# Mutating a helical minibinder against a dienelactone hydrolase domain

The starting design is a 91-residue minibinder with four helices, and its target is a dienelactone hydrolase domain-containing protein. All structures and outcomes here come from prediction, and none has been measured.

Target sequence: MASVQKVDFLSKGIKVVGDLFLPAGYSPNAKYPAVIIAHPMTGVKEQAPLVYAKVLAPAGFICLTFDAAYQGESEGQPRYLEDPAQRSEDVRSGVTYLSLRKDVDPERIGAIGVCASGGYVPFAAQTDHRIKAVATQSIKAANEARITEAIGQPAPVNPALPPTIEDIPPEYPPIVKELAEYYKTPRGHQDRAPGLFATRSADLLANFDAYAFNYLIAPRPLLMIAGADAGTKFYSEDAIKAAKEPKELFIIKGRDHAALYDNATESGPKLLDFFKKNL

Starting binder sequence: GIRRIILRMIRILIRLLRKLLRKVKNDEDLQRTVREIIRLVRELRNPDDTDGLFRAAFKNLNSLKENEEAKRDADRLAFRIWMFDIIYKSR

Predicted structure:
């Protein structure tokens, strides 16, 4: 990894801020394959996306991480809104940014979606054919039902996680503790990712169907990665069933949902092989 | 407002739970567990102990997860109820 540059681009009029990772041995006169990496709900670019940019950039990929609209350093009001349509557009707008760079080969752009972005990235790729290879990791995505009524007004913000790890009731899904151990400790903590989301987000998420048209990604390759011990594994299983070949579901033994946020021991080489083969 | 969202989320959850109830129609133990979750979700309209109701709902969902036929639906419902828990506590 030669260097990291802060960049920005417009996404439906909202300034989105990203980090651009240049590969080892970078030459401004060369054209490189590129990978855009989208963060989980309530996350920021310095968390899971950074981990995977650090795997791919040394291997010759330009990597773009970014804070979605309403999050982190990116603009947009209200703060902490999780809007699937806007988040999918942020991916498309980042692909536009990459495609216009002199040092990027526009025919060799791929994308990775982590957790909630495991819905947004495939959703964007279904209609945006500039994304040539699609990967997801630890999908925690999209409601299967559609709700026709939206709130329409800015909503108060909510903590996504209980205030203390010690007080998480044992009956709660294991992912609650997994995420708290990541986001609320030095392991994954970031000041710009305070674990908040606007209440209206729940209605927007409930109304989003990421995979109804997942078959439209083919014949571009799709890789979906999940931990065998993740309570969210069924999201990846469902999403891959909606897709056509070439596709692969890669299950990692001994990993839960949040493990893949910062442990790339198995997922890193798998993603690297996938993008080397397909970009 | 927030009350309208809560009531709508309750209706959606009950509809999903009734769908699961039909799917497990041949297993009396699973039916009993699903019916209990329905009762707990309905009580969230006017709760005496909100935290207790959510904990009880998750406990019953964990029991469903032990059965392979119900596990996938129980996992999905758990995430929806968790989102509801977050929204409810923002009141």
């Amino acid at each position: 990894m030669a260097s990291v540059q802060k960049v920005d681009f417009l996404s439906k009029g909202i300034k989105v801020v990203g980090d651009l990772f240049l590969p080892a041995g970078y030459s401004p006169n060369a054209k490189y394959p590129a990978v855009i990496i989208a963060h989980p709900m309530t996350g920021v670019k310095e968390q899971a996306p950074l981990v995977y940019a650090k795997v791919l950039a040394p291997a010759g990929f330009i990597c773009l991480t970014f804070d979605a609209a309403y999050q982190g350093e990116s603009e947009g009001q209200p703060r902490y809104l999780e809007d699937p349509a806007q988040r999918s557009e942020d991916v498309r707008s980042g692909v536009t940014y990459l495609s216009l760079r002199k040092d990027v080969d526009p025919e060799r752009i791929g994308a990775i979606g982590v957790c909630a972005s495991g819905g947004y990235v495939p959703f964007a790729a279904q209609t945006d054919h500039r994304i040539k290879a699609v990967a997801t990791q630890s999908i925690k995505a999209a409601n299967e039902a559609r709700i026709t009524e939206a709130i329409g007004q800015p909503a108060p913000v909510n903590p996504a996680l209980p205030p203390t790890i010690e007080d998480i009731p044992p009956e709660y899904p294991p992912i609650v503790k997994e995420l708290a151990e990541y986001y609320k400790t030095p392991r994954g903590h970031q000041d710009r990712a305070p674990g908040l989301f606007a209440t209206r987000s729940a209605d927007l998420l409930a109304n989003f169907d990421a995979y109804a048209f997942n078959y439209l990604i083919a014949p571009r390759p799709l890789l979906m990665i999940a931990g065998a011990d993740a309570g969210t594994k069924f999201y990846s299983e469902d999403a891959i069933k909606a897709a056509k070949e070439p596709k692969e579901l890669f299950i990692i033994k001994g990993r839960d949902h949040a493990a893949l946020y910062d442990n790339a021991t198995e997922s890193g080489p798998k993603l690297l092989d996938f993008f080397k083969k397909n970009l | 407002g927030i009350r309208r969202i809560i009531l709508r989320m309750i209706r959606i959850l009950i509809r999903l739970l009734r769908k699961l109830l039909r799917k497990v129609k041949n297993d009396e133990d699973l039916q009993r567990t699903v019916r209990e979750i329905i009762r707990l979700v309905r009580e969230l309209r006017n709760p005496d102990d909100t935290d207790g109701l959510f904990r009880a709902a998750f406990k019953n969902l964990n029991s469903l997860k032990e059965n392979e036929e119900a596990k996938r639906d129980a996992d999905r419902l758990a995430f929806r109820i968790w989102m509801f828990d977050i929204i409810y506590k923002s009141r």

Binder helix 4 supplies most of the interface. Its Phe79, Trp82 and Ile86 lie on a largely hydrophobic stretch of the target that includes Leu161, Ile175, Phe197 and Phe234, while its arginines pair with target Glu144 and Asp238. Helix 3 rests on the target loop from Pro169 to Pro173, and helix 1 reaches target Glu149 and Ile151. All mutations are in the binder, and each trial starts from the best design so far.

## p.Phe58Ser, p.Ile86Ala and p.Ser90Asn

What happens when two hydrophobic side chains shrink and a serine becomes asparagine? The variant ranks far worse than the start and is dropped. Phe58 had covered target Glu171, Tyr172 and Pro173, Ile86 had met target Ala160 and Phe197, and Ser90 had hydrogen-bonded to target Asn158. The mutant cannot be placed reliably on the target, so its contacts are unknown. Lost hydrophobic surface is a plausible cause.

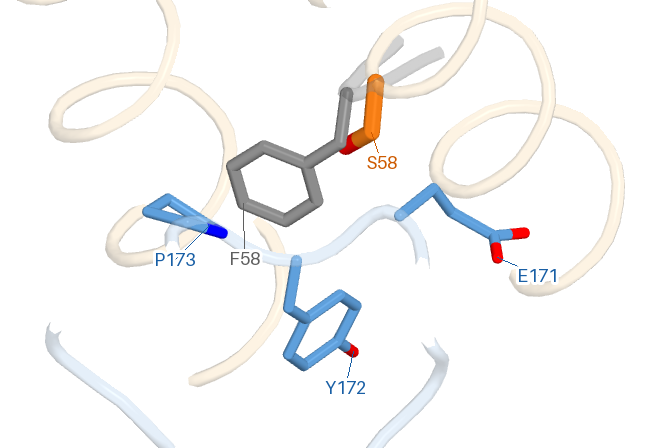
p.Phe58Ser beside target Glu171, Tyr172 and Pro173, with the old side chain gray, the new one orange and target residues blue. These views use one predicted model apiece and draw its polar contacts as dashes; only those that persist from model to model count as bonds in the text.

## p.Phe79Asn

How does a small amide fare in place of a ring on helix 4? It ranks better and becomes the best design so far. Phe79 had touched target Lys140, Ile175, Gly231, Thr232, Phe234 and Tyr235, of which Asn79 keeps only Tyr235. Binder Arg8 also gains target Ile147. Since less contact scores better, the rigid ring may have been an awkward fit.

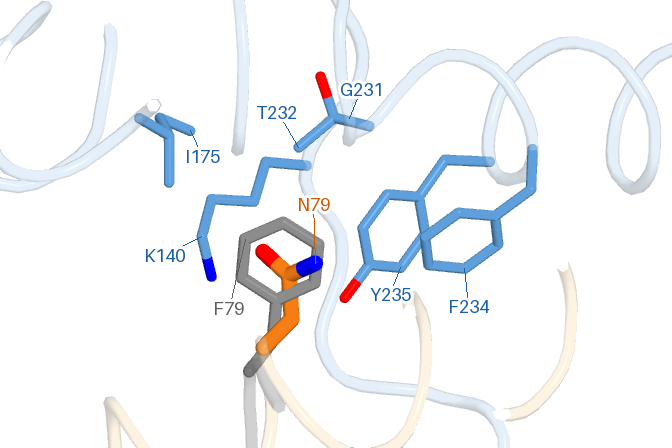
p.Phe79Asn among target Lys140, Ile175, Phe234 and Tyr235.

## p.Phe54Ile, p.Asp75Met and p.Arg80Tyr

What comes of a more hydrophobic helix 4 and a ring removed from helix 3? This set is expected to hurt and is not kept. Position 54 only grazes target Tyr172 either way, and Met75 adds target Gly231 to its contact with Phe234. Uncharged Tyr80, however, gives up the salt bridge to target Glu144 and finds no lasting partner, which may explain the decline.

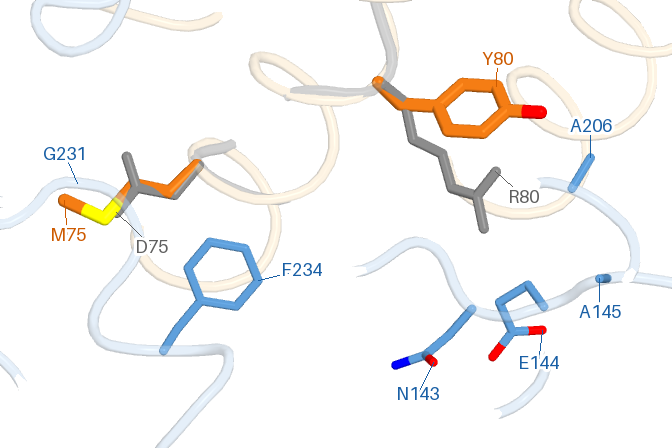
p.Asp75Met and p.Arg80Tyr near target Glu144, Gly231 and Phe234.

## p.Ile5Leu, p.Asn79Met and p.Arg80Lys

How does methionine at 79 do alongside two conservative swaps? The trio scores above the best design so far and replaces it. Met79 extends from target Tyr235 to Pro173, Ile175 and Phe234, and its flexible, nonpolar chain may fill this space more comfortably than a ring. Leu5 stays on target Ile151, while Lys80 touches target Glu144 without the earlier salt bridge. Binder Arg8 leaves target Ile147. The gain cannot be assigned to any one mutation.

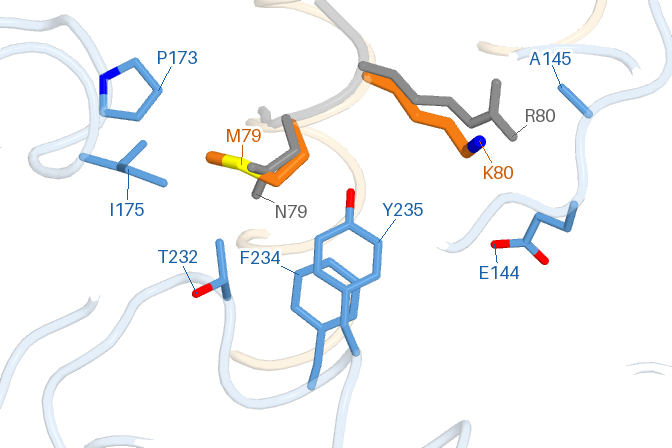
p.Asn79Met and p.Arg80Lys with target Glu144, Pro173, Ile175, Phe234 and Tyr235.

## p.Leu5Ile, p.Arg76Lys and p.Ser90Ala

Do three modest substitutions add up to anything? The ranking is about the same, so they are left behind. Ile5 shifts from target Ile151 to Ile147 and Glu149. Lys76 retains target Phe234 and the salt bridge to Asp238 but lets go of Glu144. Ala90, lacking a hydroxyl, loses a hydrogen bond to target Thr199 while staying against Asn158.

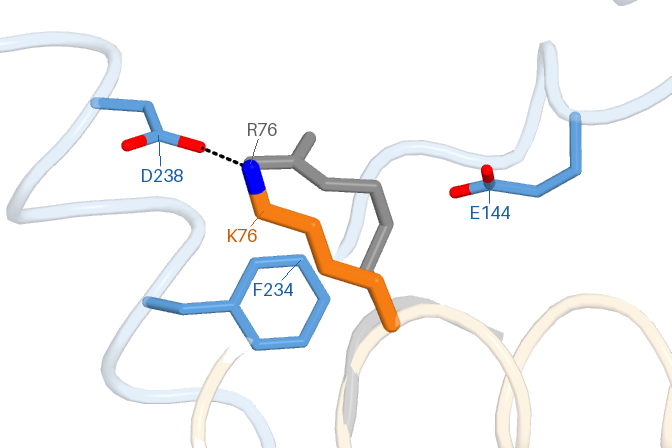
p.Arg76Lys beside target Glu144, Phe234 and Asp238.

## p.Leu5Ile, p.Arg8Ile and p.Phe54Pro

What do two isoleucines in helix 1 and a proline in helix 3 bring? A weaker binder is expected, and the set is discarded. Ile5 moves from target Ile151 to Asp203, an unlikely partner for a hydrocarbon, and Ile8 settles against target Arg146 and Thr148. Pro54 remains marginal to the interface, but proline lacks a backbone NH and may disturb helix 3. Nearby, binder Arg55 trades packing on target Glu171 for Tyr172.

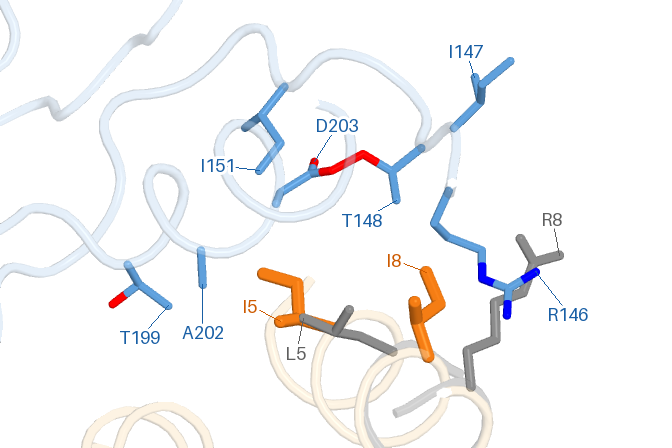
p.Arg8Ile and p.Leu5Ile near target Arg146, Thr148, Ile151 and Asp203.

## p.Arg76Lys

What does this helix 4 swap do alone? It scores about level and is not adopted. Lysine again loses target Glu144 while holding Phe234 and the salt bridge to Asp238, and binder Arg8 gains a salt bridge to target Glu149. Either long, positive side chain seems adequate at 76.

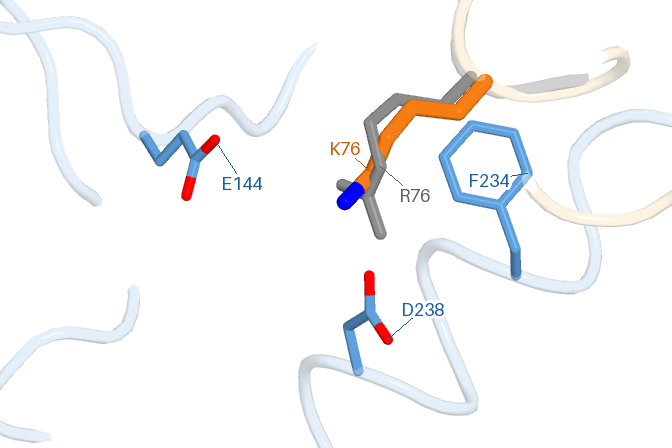
p.Arg76Lys on its own, with target Glu144, Phe234 and Asp238.

## p.Gly1Ser

Does the binder's first residue matter? Serine is expected to make little difference, and glycine stays. Gly1 only brushes target Ile151, and Ser1 has no persistent contact, as might be expected of a loose chain end.

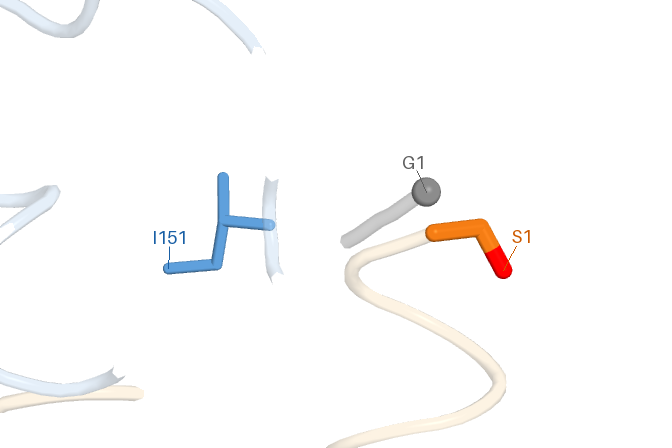
p.Gly1Ser near target Ile151.

## p.Ile12Gln, p.Arg15Glu and p.Ser90Ala

How do a new amide and a charge reversal in helix 1 combine with alanine at 90? Together they rank better, and all three are carried forward. Gln12 rests on target Ile147, whereas Ile12 had only skimmed Arg146. Position 15 has no regular target partner before or after. Ala90 sits against target Asn158 and Thr199 without serine's hydrogen bond.

Binder Arg8, though unchanged, now hydrogen-bonds to the backbone of target Glu149 and forms a salt bridge with Asp203. A better-seated helix 1 could account for the gain, but no trial separates these mutations.

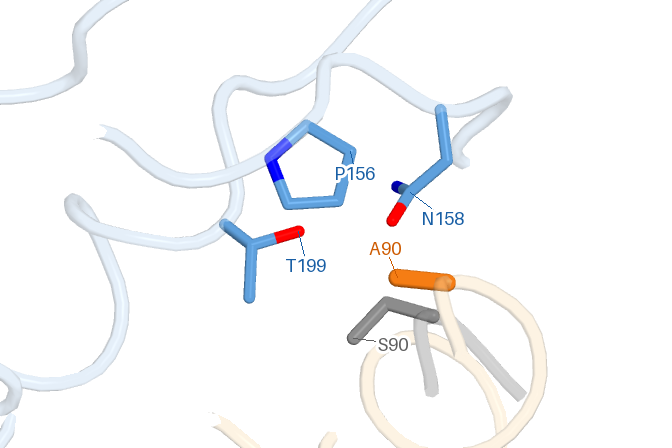
p.Ser90Ala with target Pro156, Asn158 and Thr199.

## p.Gln12Leu, p.Met79Phe and p.Lys80Arg

What if 79 and 80 revert while position 12 becomes leucine? The result scores far below the best design so far and is set aside. Phe79 exchanges target Pro173 for Thr232, and Arg80 keeps the salt bridge that Lys80 now makes with target Glu144, adding a hydrogen bond to the Asn143 backbone. Leu12 slips off target Ile147, and binder Arg8 loses its links to target Glu149 and Asp203. Both the returning ring and the loosened helix 1 may contribute.

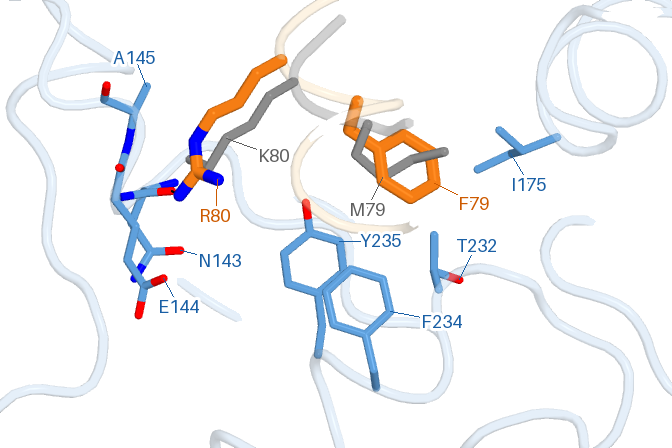
p.Met79Phe and p.Lys80Arg with target Asn143, Glu144, Ile175, Phe234 and Tyr235.

## p.Arg32His, p.Arg76Lys and p.Ile81Thr

How does lysine at 76 fare with further changes in helices 2 and 4? The combination ranks worse and goes no further. Lys76 preserves arginine's contacts, and neither 32 nor 81 steadily touches the target. Yet binder Arg8 loses target Glu149 and Asp203, and binder Met83 leaves target Phe197. Since p.Arg76Lys alone was neutral in an earlier design, the other mutations may act indirectly through the binder's fold.

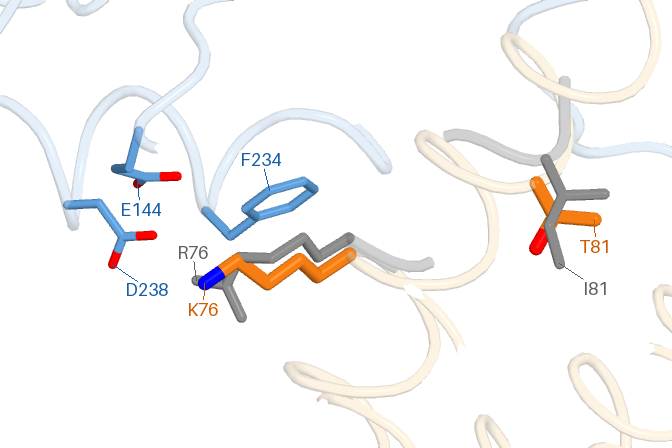
p.Arg76Lys and p.Ile81Thr, with target Glu144, Phe234 and Asp238.

## p.Arg8Phe, p.Arg55Leu and p.Arg76His

What follows from replacing three arginines at once? This is expected to weaken binding, so the arginines remain. Phe8 lies against target Ala145 and Arg146, giving up Glu149 and Asp203. Leu55 still covers the target loop but cannot form the salt bridge to Glu171. His76 keeps target Phe234 and loses Asp238. Packing apparently does not make up for the missing charge pairs on this acidic surface.

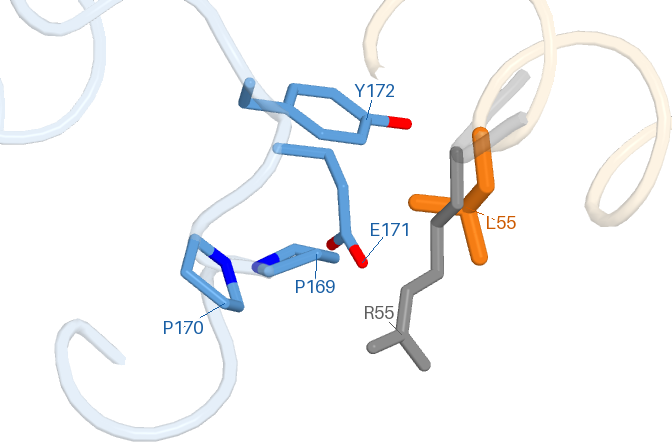
p.Arg55Leu beside target Pro169, Pro170, Glu171 and Tyr172.

## p.Arg11Lys, p.Phe58Met and p.Met83Ile

What about swaps that preserve charge or hydrophobicity? These rank far worse and are not retained. Position 11 stays clear of the target, and Met58 touches the same target Glu171, Tyr172 and Pro173 as the ring did, perhaps less snugly. Branched Ile83 leaves target Phe197 for Ala142. Binder Arg8 also loses its polar links, and binder Trp82 trades target Leu179 for Tyr172, hinting at a wider shift.

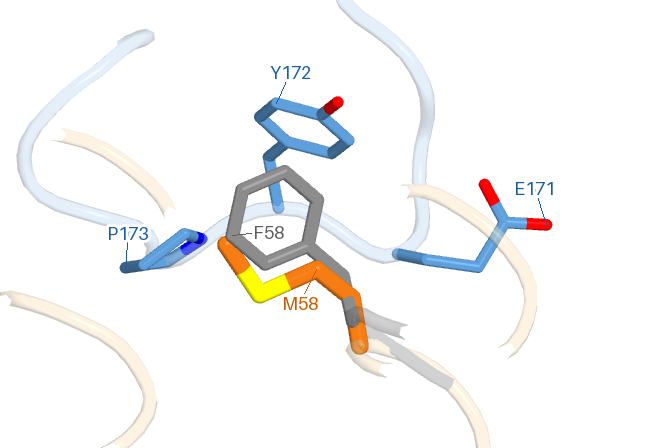
p.Phe58Met against target Glu171, Tyr172 and Pro173.

## p.Trp82Tyr

How does a smaller aromatic side chain do here on helix 4? Tyrosine scores below tryptophan, which is kept. Trp82 spans target Lys140, Leu161, Ile175, Val176 and Leu179. Tyr82 holds on to only Val176, adding target Tyr172 and a hydrogen bond to the Ala160 backbone. The broad indole ring probably fills this hydrophobic hollow better than the smaller, more polar phenol.

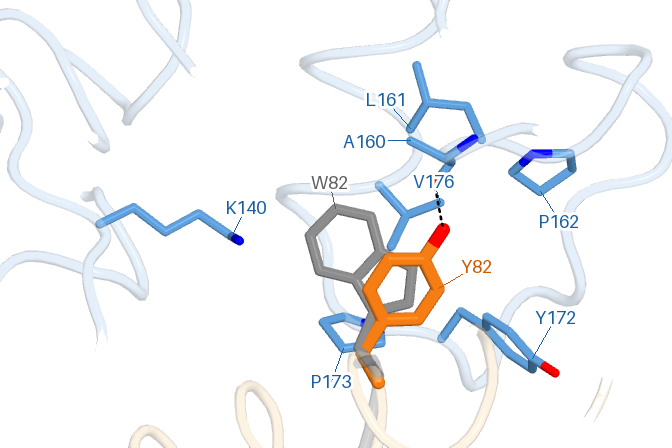
p.Trp82Tyr among target Lys140, Ala160, Leu161, Tyr172 and Val176.

## p.Lys89Tyr

What does a ring do near the end of helix 4? It is expected to hurt, and lysine stays. In the best design so far, Lys89 only grazes target Tyr172. Tyr89 finds no stable partner, and neighboring binder Ala90 loses target Asn158. These small changes do not clearly explain the result.

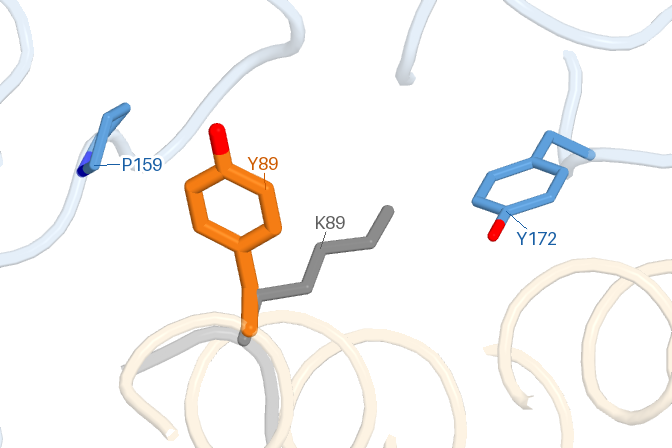
p.Lys89Tyr near target Pro159 and Tyr172.

## p.Arg72Trp, p.Asp75Glu and p.Ala90Tyr

How does the design respond to larger side chains along helix 4? It ranks far worse, and the mutations are dropped. Trp72 keeps target Phe234 but forfeits arginine's salt bridges to Glu237 and Asp238. Glu75 stays on target Phe234, while Tyr90 swaps target Thr199 for Pro156. Binder Ile86 gains a backbone hydrogen bond to target Asn158, and binder Arg8 loses its own to Glu149. The lost charge at 72 and added bulk at 90 are both suspects.

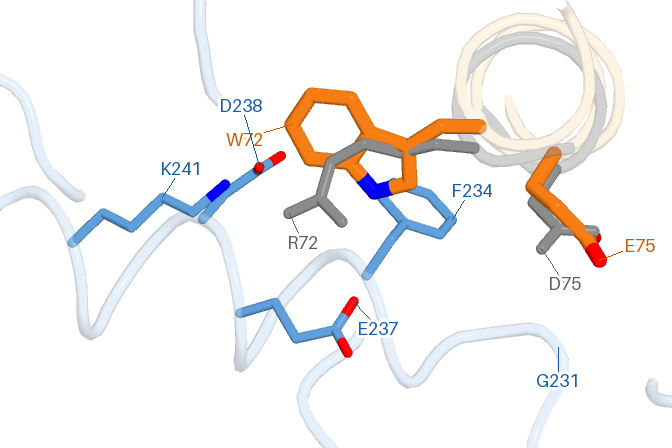
p.Arg72Trp and p.Asp75Glu with target Phe234, Glu237, Asp238 and Lys241.

## p.Leu5Met

What does an unbranched side chain do at this helix 1 position? The ranking barely moves, and leucine is retained. Both residues lie against target Ile151, suggesting that either nonpolar shape serves. Binder Arg8 switches its salt bridge from target Asp203 to Glu149.

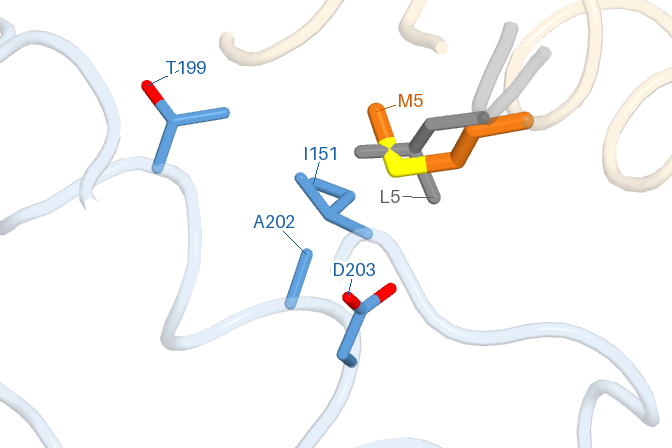
p.Leu5Met near target Ile151, Thr199, Ala202 and Asp203.

## The resulting design

The best design overall emerges from the trial of p.Ile12Gln, p.Arg15Glu and p.Ser90Ala. Relative to the start, it also carries p.Ile5Leu, p.Phe79Met and p.Arg80Lys. It ranks far better than the starting design, and its interface is predicted with confidence.

Final binder sequence: GIRRLILRMIRQLIELLRKLLRKVKNDEDLQRTVREIIRLVRELRNPDDTDGLFRAAFKNLNSLKENEEAKRDADRLAMKIWMFDIIYKAR

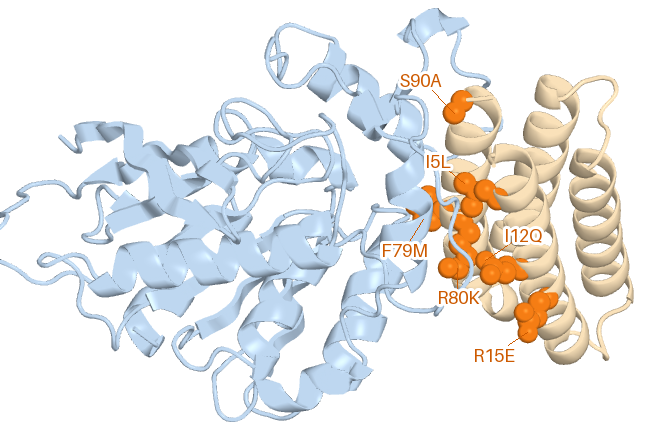
The final complex, with the target pale blue, the binder pale orange and side chains that differ from the start as orange spheres.

## What this target wants from a binder

The predictions favor a hydrophobic face on binder helix 4. Trp82 fills the hollow around target Leu161, Ile175 and Val176, while Met83, Ile86 and Ile87 cover target Phe197. Beside target Phe234 and Tyr235, binder position 79 does better with asparagine than phenylalanine, and the best design uses flexible methionine. On helix 3, Phe58 covers the target loop around Tyr172.

Around this core, the predictions favor positive binder residues facing target acids: Arg55 with Glu171, Arg72 with Glu237 and Asp238, arginine or lysine at 76 with Asp238, and Lys80 with Glu144. Helix 1 does well with Arg8 reaching target Glu149 and Asp203, Gln12 on target Ile147, and leucine or methionine at 5 on target Ile151.

In the binder, tyrosine at 82 or 89 is best avoided, as each ranks worse alone. Removing the paired charges, changing Phe58, shrinking Ile86 or putting a ring at 90 also looks unfavorable, though that evidence comes only from combined mutations.